# Tuning a minibinder against an antibiotic biosynthesis monooxygenase

A glycine, the one amino acid with no side chain, sits in a helix on the surface of our target, an antibiotic biosynthesis monooxygenase from Actinomycetota. Leucines and a proline lie nearby, with arginines and glutamates around the edges. All structures and effects described here are model-based predictions, and none has been tested experimentally.

The target sequence: MTVVLAVTWVAREGEGDAVAALLRQLMPLSRAEPGCLQYDAHRDPEEPNTFFLFERYADDDALDAHSGSDYFRELVLGQALPLLASRQRTTLTPLT

The starting binder, 91 residues long: QSLLELLAAMTDEEFFEIMDKFLKDEDAKEEEYKGAAFLFAYFVVRQKKKGKISEKFRKYAKKILKKIKKKGIKNEDVDEVIEFIEEVLKQ

The predicted pose of the binder on its target:
């Protein structure tokens, strides 16, 4: 079953550009994973510390492979988290 | 100046001093626990890039994990960091 995520990242004050740079690194790495069907990051033009990510994975194993990857742990856990005020993930069901 | 630039300039000794203060702080709030967890994840990744995690980092990791787990912070990001650090300690 395809896994669909809507993810919001809110950077701490002054950290928006650093978070944007990390997301620019994450997108090609994520898109290169066989089980990552879509990984698109967006910056809110009205709230430049707020980012919206739309992610799709082939199944739960594909999502686990993404979150367990060396680059995810390095870039997200080791670099992004101290820059964020919040990160929220919402699992979605496609309307068919 | 980004926090990442400040962290990159921080020495391991300065990091240990910050962690010592956190470990002694009996009045630390949830946000200070989250900050400690996330800062520690940054330095664990930095240590892994050097080739291996030193025994001193492993000693701090055990103390910090014990303090954070005892507090019972309910946060998915903290949970992911705890899991990551625990996996590193098993290597």
């Amino acid at each position: 079953m395809t896994v669909v995520l809507a993810v919001t990242w809110v950077a701490r004050e002054g950290e928006g550009d650093a978070v944007a740079a990390l997301l620019r690194q994450l997108m090609p790495l994520s898109r290169a994973e066989p089980g990552c069907l879509q990984y698109d990051a967006h910056r809110d033009p009205e709230e430049p510390n707020t980012f919206f990510l739309f992610e799709r994975y082939a199944d739960d194993d594909a999502l686990d492979a993404h979150s367990g990857s060396d680059y995810f742990r390095e870039l997200v856990l080791g670099q992004a988290l101290p820059l964020l005020a919040s990160r929220q993930r919402t699992t979605l069901t496609p309307l068919t | 100046q980004s926090l990442l630039e400040l962290l990159a300039a921080m020495t391991d000794e300065e990091f240990f001093e910050i962690m010592d203060k956190f470990l002694k702080d009996e009045d630390a709030k949830e946000e200070e626990y989250k900050g400690a967890a996330f800062l520690f994840a940054y330095f664990v990744v930095r240590q892994k890039k050097k080739g291996k995690i030193s025994e001193k980092f492993r000693k701090y990791a055990k103390k910090i994990l014990k303090k954070i787990k005892k507090k019972g912070i309910k946060n998915e990001d903290v949970d992911e960091v705890i899991e990551f650090i625990e996996e590193v300690l098993k290597q």

The glycine is G78, and the binder meets its neighborhood with helices 1, 3 and 5. A script picks the mutations, always in the binder. Each variant is compared with the parent sequence, meaning the best design so far.

1. The first variant combines D77->S and V81->W in helix 5. D77 lies against the target's L81 and forms a salt bridge with its R87, while V81 only grazes L81. Predicted affinity is far lower than the parent's. The variant has no reliable binding pose, so the cause could be the missing charge, the bulky tryptophan or both.

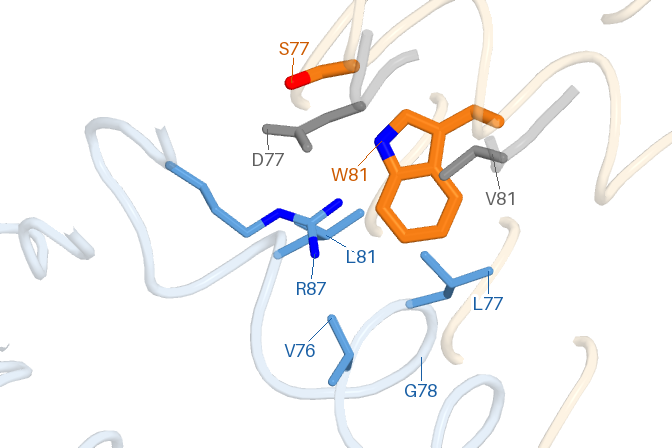
D77->S and V81->W near target L77, L81 and R87, overlaid on the parent's pose, with old side chains gray, new ones orange and target residues blue. Only one of the repeated predictions is pictured each time, with dashes for its possible hydrogen bonds; the discussion ignores those that don't recur across predictions.

2. S2->N changes a loop residue hydrogen-bonded to the target's E15, and V45->L changes a helix 3 residue resting on its E74. In this binder, the pair sharply reduces predicted binding. N2 finds no steady partner, and although L45 also reaches the target's R73, the binder's Y42 leaves G78. New contacts elsewhere apparently fail to compensate.

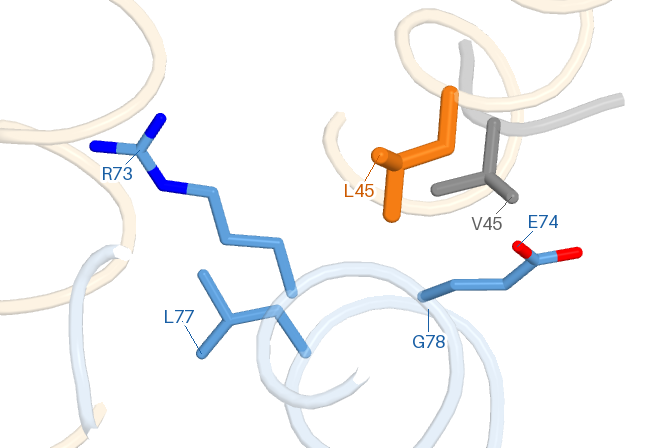
V45->L beside target R73, E74, L77 and G78.

3. Next come L3->I and E80->M. In helix 1, L3 touches the target's P82 and L83 and makes a backbone hydrogen bond to E15. In helix 5, E80 touches the target's L77 and pairs with R87 and R89. The variant is predicted to bind more strongly, and it becomes the parent. I3 keeps the hydrogen bond and nestles against E15 and L83, while the binder's L7 takes over at P82. M80 gives up the salt bridges and lies against F72 and L77. Better nonpolar packing at either position may explain the gain.

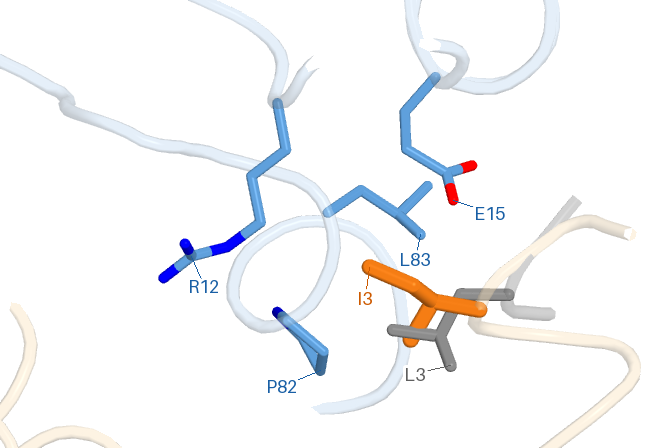
L3->I among target R12, E15, P82 and L83.

4. D77->Q removes the charge facing the target's R87, and M80->L changes the side chain on its F72 and L77. Introducing them greatly decreases predicted affinity. No dependable pose emerges. Losing the aspartate is a plausible cause, though branched leucine may also fit less easily than flexible methionine.

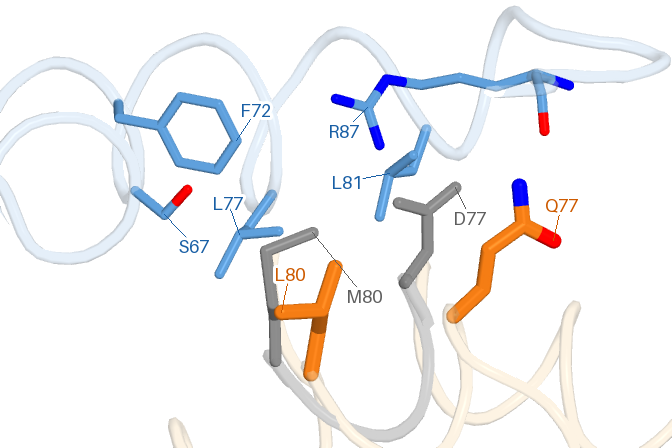
D77->Q and M80->L near target F72, L77, L81 and R87, overlaid on the parent's pose.

5. Q1->E and V81->P replace residues at the fringe of the interface: Q1 brushes the target's E15, and V81 its L77 and L81. Our calculations indicate that the pair strongly disfavors complex formation. The binder cannot be placed with confidence. Proline may disrupt helix 5, and the new glutamate may repel E15.

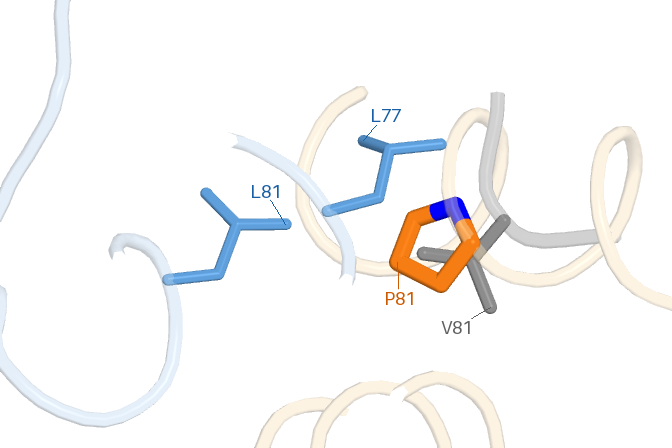
V81->P beside target L77 and L81, overlaid on the parent's pose.

6. This variant carries E83->M and E87->Q in helix 5. E83 has no steady contact, while E87 forms a salt bridge with the target's R73. Relative to the parent, the modelled association is much weaker. M83 stays out of contact, and Q87 offers R73 a neutral hydrogen bond. Removing negative charge near an arginine probably contributes.

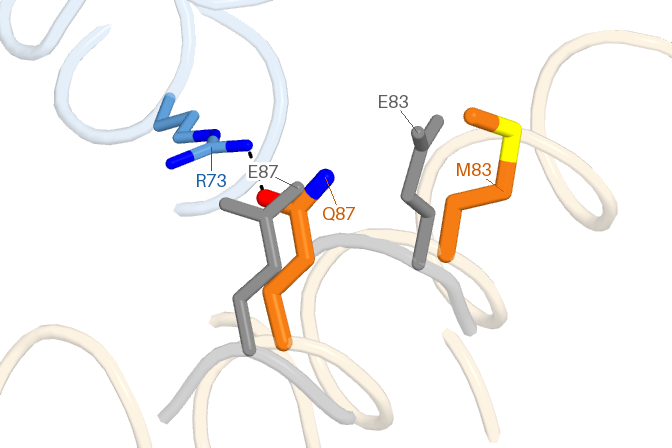
E87->Q and E83->M with target R73.

7. Y42->R replaces the helix 3 ring lying over the target's G78, and V81->Y enlarges the valine that skims its L77 and L81. Predicted affinity is far lower, with no convincing pose. Tyrosine may be too large for position 81, as tryptophan may have been, but the arginine could also be responsible.

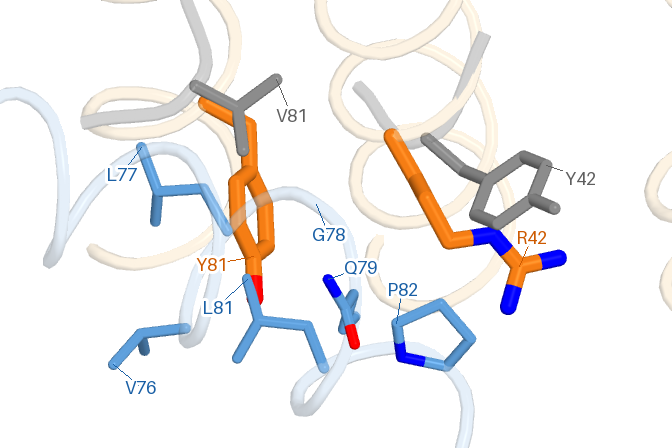
Y42->R and V81->Y near target L77, G78, L81 and P82, overlaid on the parent's pose.

8. L7->E puts a charge on the residue touching the target's P82, and E87->F takes one from the partner of its R73. Together they drastically reduce predicted binding, and the pose becomes uncertain. Each looks like a mismatch: an acid against a nonpolar ring, and a nonpolar ring in place of a salt bridge.

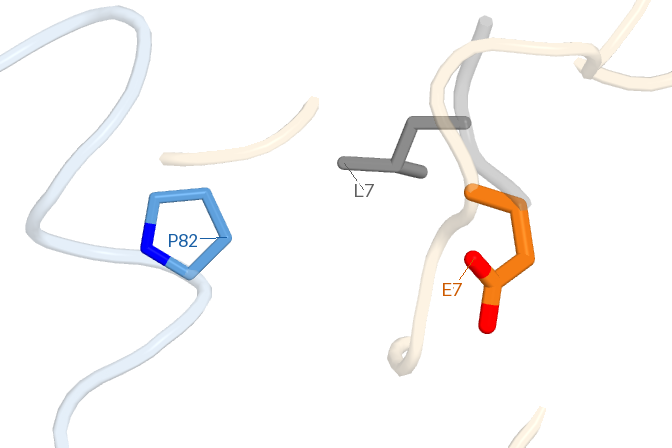
L7->E beside target P82, overlaid on the parent's pose.

9. I3->K alters the residue against the target's E15 and L83, and Y42->N alters the one covering G78. Predicted binding is about equivalent, so the parent stays. K3 keeps the backbone hydrogen bond but loses its packing and brings a positive charge near the target's R12. N42 hydrogen-bonds to the backbone of G78. A loss and a gain may be cancelling.

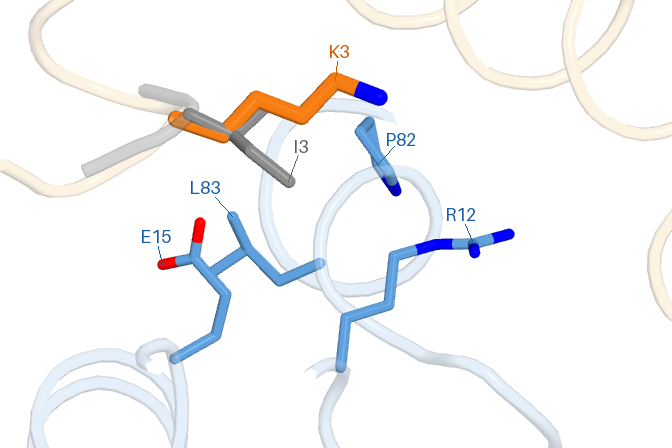
I3->K among target R12, E15, P82 and L83.

10. K49->N shortens a helix 3 lysine salt-bridged to the target's E74, and F84->Y adds a hydroxyl to the helix 5 ring on its R73 and L77. Introducing both leaves predicted affinity essentially unchanged, and neither is kept. N49 hydrogen-bonds to E74 and Y84 keeps the same partners, though the binder's Y42 slips off G78. Both replacements seem to preserve enough of the original role.

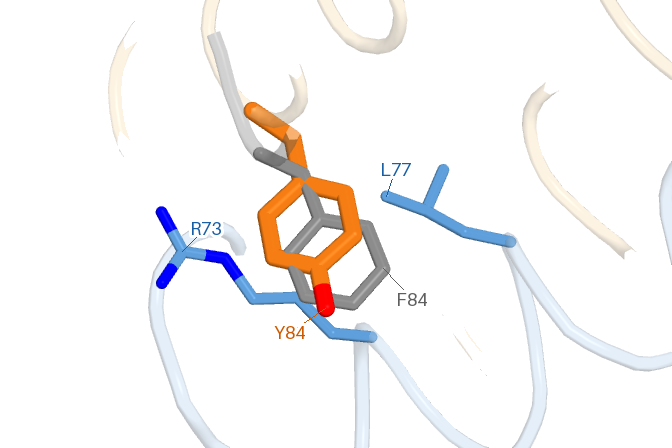
F84->Y against target R73 and L77.

11. F38->Q and A41->G both fall in helix 3, where F38 covers the target's L81 and P82 and A41 lightly touches its L77 and G78. Our calculations indicate a large shift against complex formation. Q38 only grazes the target's R12 and L81, and the binder's S2 loses its bond to E15. Despite new packing elsewhere, losing the ring is probably costly, and glycine may loosen the helix.

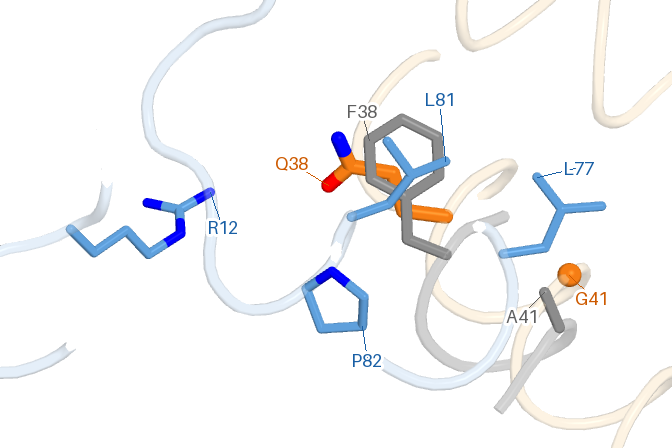
F38->Q and A41->G near target R12, L77, L81 and P82.

12. Y42->S shrinks the residue over the target's G78, while E83->W enlarges one with no steady partner. The predicted association weakens greatly. S42 touches G78 and hydrogen-bonds to its backbone, and W83 stays out of contact, but the binder's E87 loses its salt bridge to R73. That loss may outweigh the new bond, perhaps because tryptophan disturbs its neighbors.

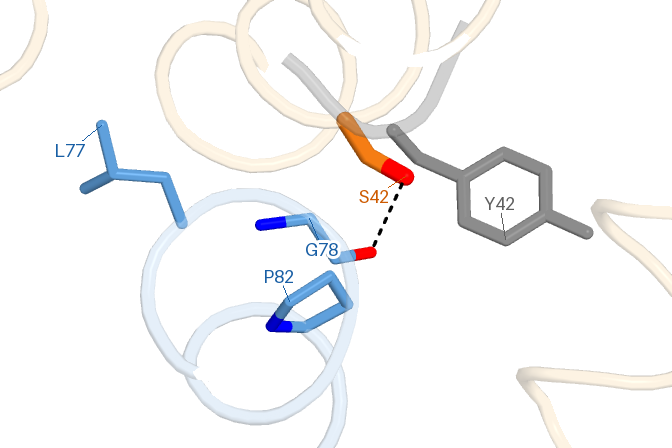
Y42->S near target L77, G78 and P82.

13. Y42->L puts an aliphatic side chain over the target's G78, and E87->D shortens the acid paired with its R73. Predicted affinity is lower than the parent's. L42 touches G78 and P82, while D87 keeps the salt bridge and also nestles against R73. These contacts look reasonable and do not explain the decline.

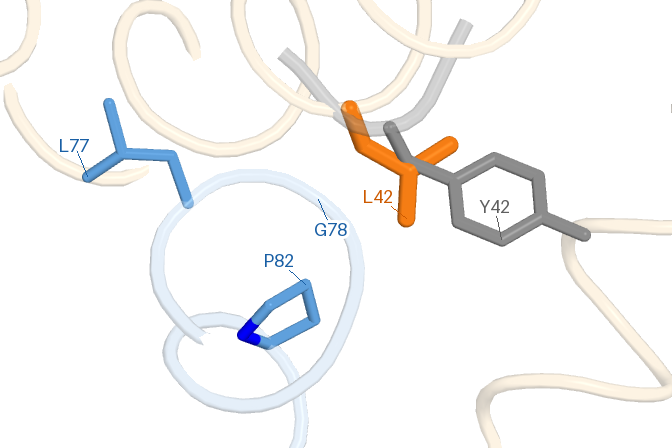
Y42->L near target L77, G78 and P82.

14. Y42->N now joins E87->D, again changing the residues that face the target's G78 and R73. This combination boosts predicted binding and becomes the parent. N42 hydrogen-bonds to the backbone of G78, and D87 both packs and pairs with R73. Only position 42 differs from variant 13, so asparagine is favored over leucine here, probably because glycine leaves its backbone accessible to a short polar side chain.

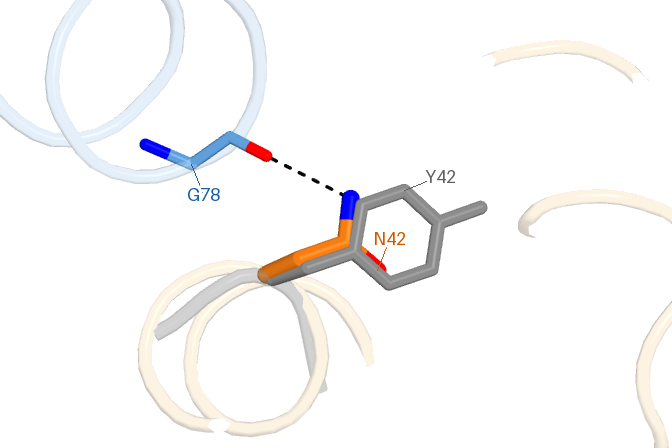
Y42->N beside target G78.

15. D12->N changes a helix 2 residue with no steady contact, and D87->E lengthens the acid that lies against the target's R73 and pairs with it. Predicted binding is weaker. E87 retains the salt bridge but not the packing, while the binder's V45 gains a contact with G78. With N12 still out of contact, this suggests that the shorter acid fits better.

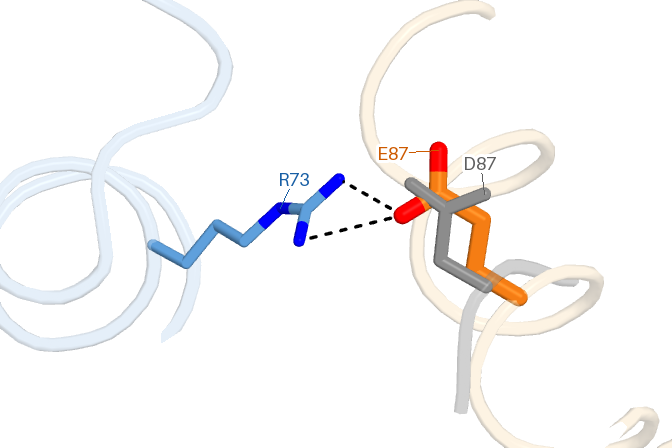
D87->E beside target R73.

16. N42->F replaces the hydrogen-bonding partner of the target's G78, and I53->V trims a loop residue with no steady contact. Introducing them decreases predicted affinity. F42 rests on G78 but cannot reproduce the hydrogen bond, and V53 stays clear of the target. The lost bond is the likelier cause.

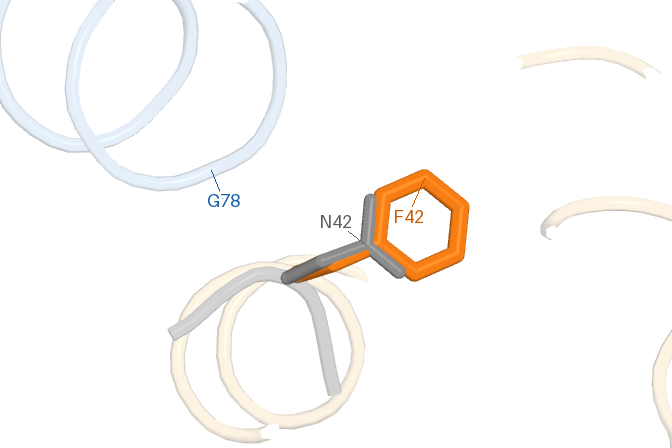
N42->F beside target G78.

17. E76->D shortens a helix 5 acid paired with the target's R89, and D77->K reverses the charge on the residue touching its L81 and R87. Our calculations indicate that complex formation is heavily disfavored. No reliable pose remains. Lysine facing these arginines is likely to be repelled, and the shorter D76 may struggle to reach R89.

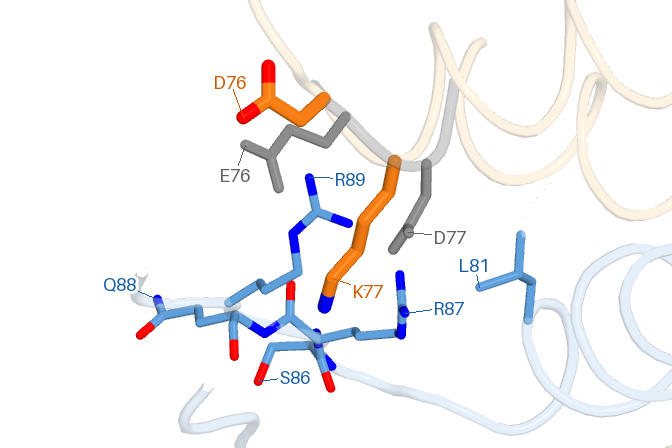
D77->K and E76->D near target L81, R87 and R89, overlaid on the parent's pose.

18. F38->Y adds a hydroxyl to the ring on the target's L81 and P82, and K56->R changes a helix 4 residue with no steady partner. The modelled association barely changes, and the parent stays. Y38 keeps the same contacts and R56 adds none, suggesting that either aromatic ring serves at position 38.

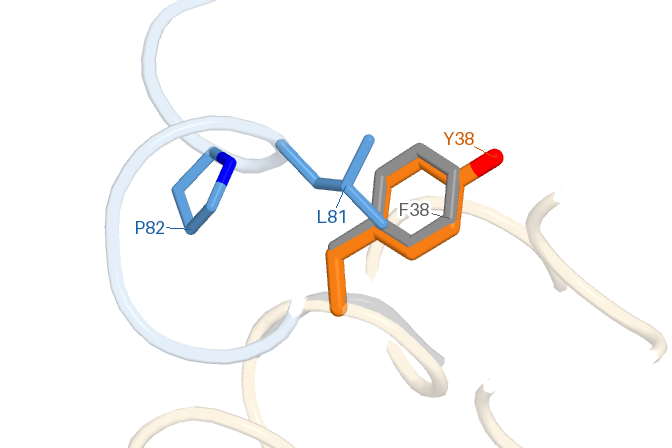
F38->Y against target L81 and P82.

19. K34->I changes a helix 3 residue with no steady contact, and M80->E returns glutamate to the position on the target's F72 and L77. Predicted affinity is similar, so neither is carried forward. E80 keeps that packing and bridges to the target's R87 and R89, while the binder's F38 loses touch with P82. Glutamate seems about as suitable as methionine here, hinting that I3 mattered in variant 3.

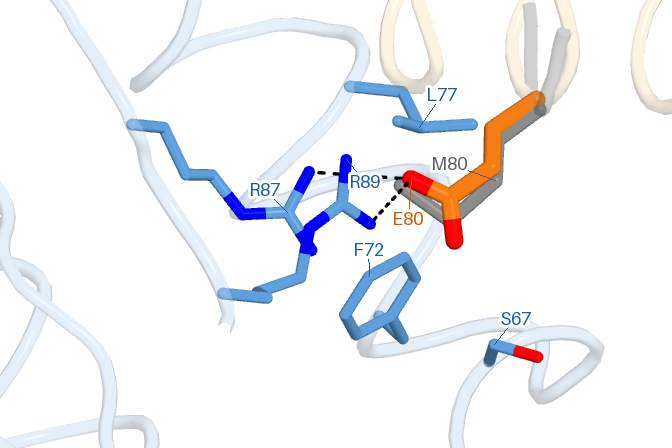
M80->E among target F72, L77, R87 and R89.

The best design overall is variant 14, which carries L3->I, Y42->N, E80->M and E87->D. It is predicted to bind far better than the starting binder, with a confidently modelled interface.

Its sequence: QSILELLAAMTDEEFFEIMDKFLKDEDAKEEEYKGAAFLFANFVVRQKKKGKISEKFRKYAKKILKKIKKKGIKNEDVDMVIEFIEDVLKQ

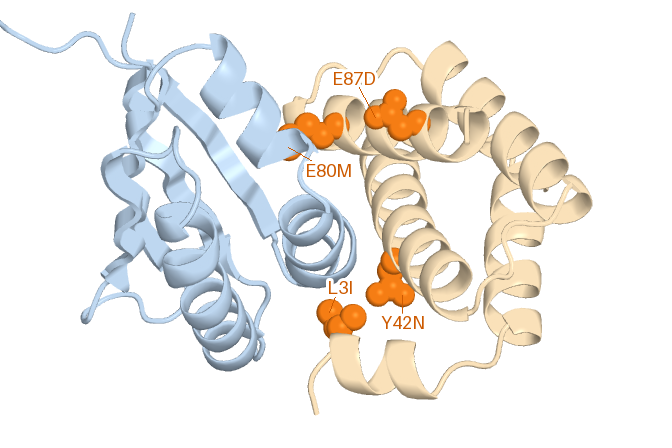
The final complex, with the target pale blue, the binder pale orange and side chains that differ from the start as orange spheres.

So what does this target want from a binder? Since the mutations came in pairs, most single-position preferences are inferences. The predictions favor nonpolar cover for the target's F72, L77, L81, P82 and L83. The binder supplies it with I3, L4 and L7, an aromatic ring at 38 and another at 84, and M80, where glutamate is also tolerated. Valine is the safest choice at 81, since every variant with a large ring or proline there loses its pose.

Over the target's G78, the predictions favor asparagine at binder position 42, hydrogen-bonded to the backbone, above leucine or phenylalanine. That bond alone does not guarantee a gain, as the serine variant shows. At the rim, they favor acids facing the target's arginines: E76 for R89, D77 for R87, and D87 for R73. The binder's S2 bonds to E15, while V45 and K49 meet E74, where asparagine can apparently stand in for the lysine.

The changes to avoid, on these predictions, are removing or reversing the charge at binder positions 77 and 87, putting polar side chains at 7 or 38, and placing proline or glycine in the contacting helices.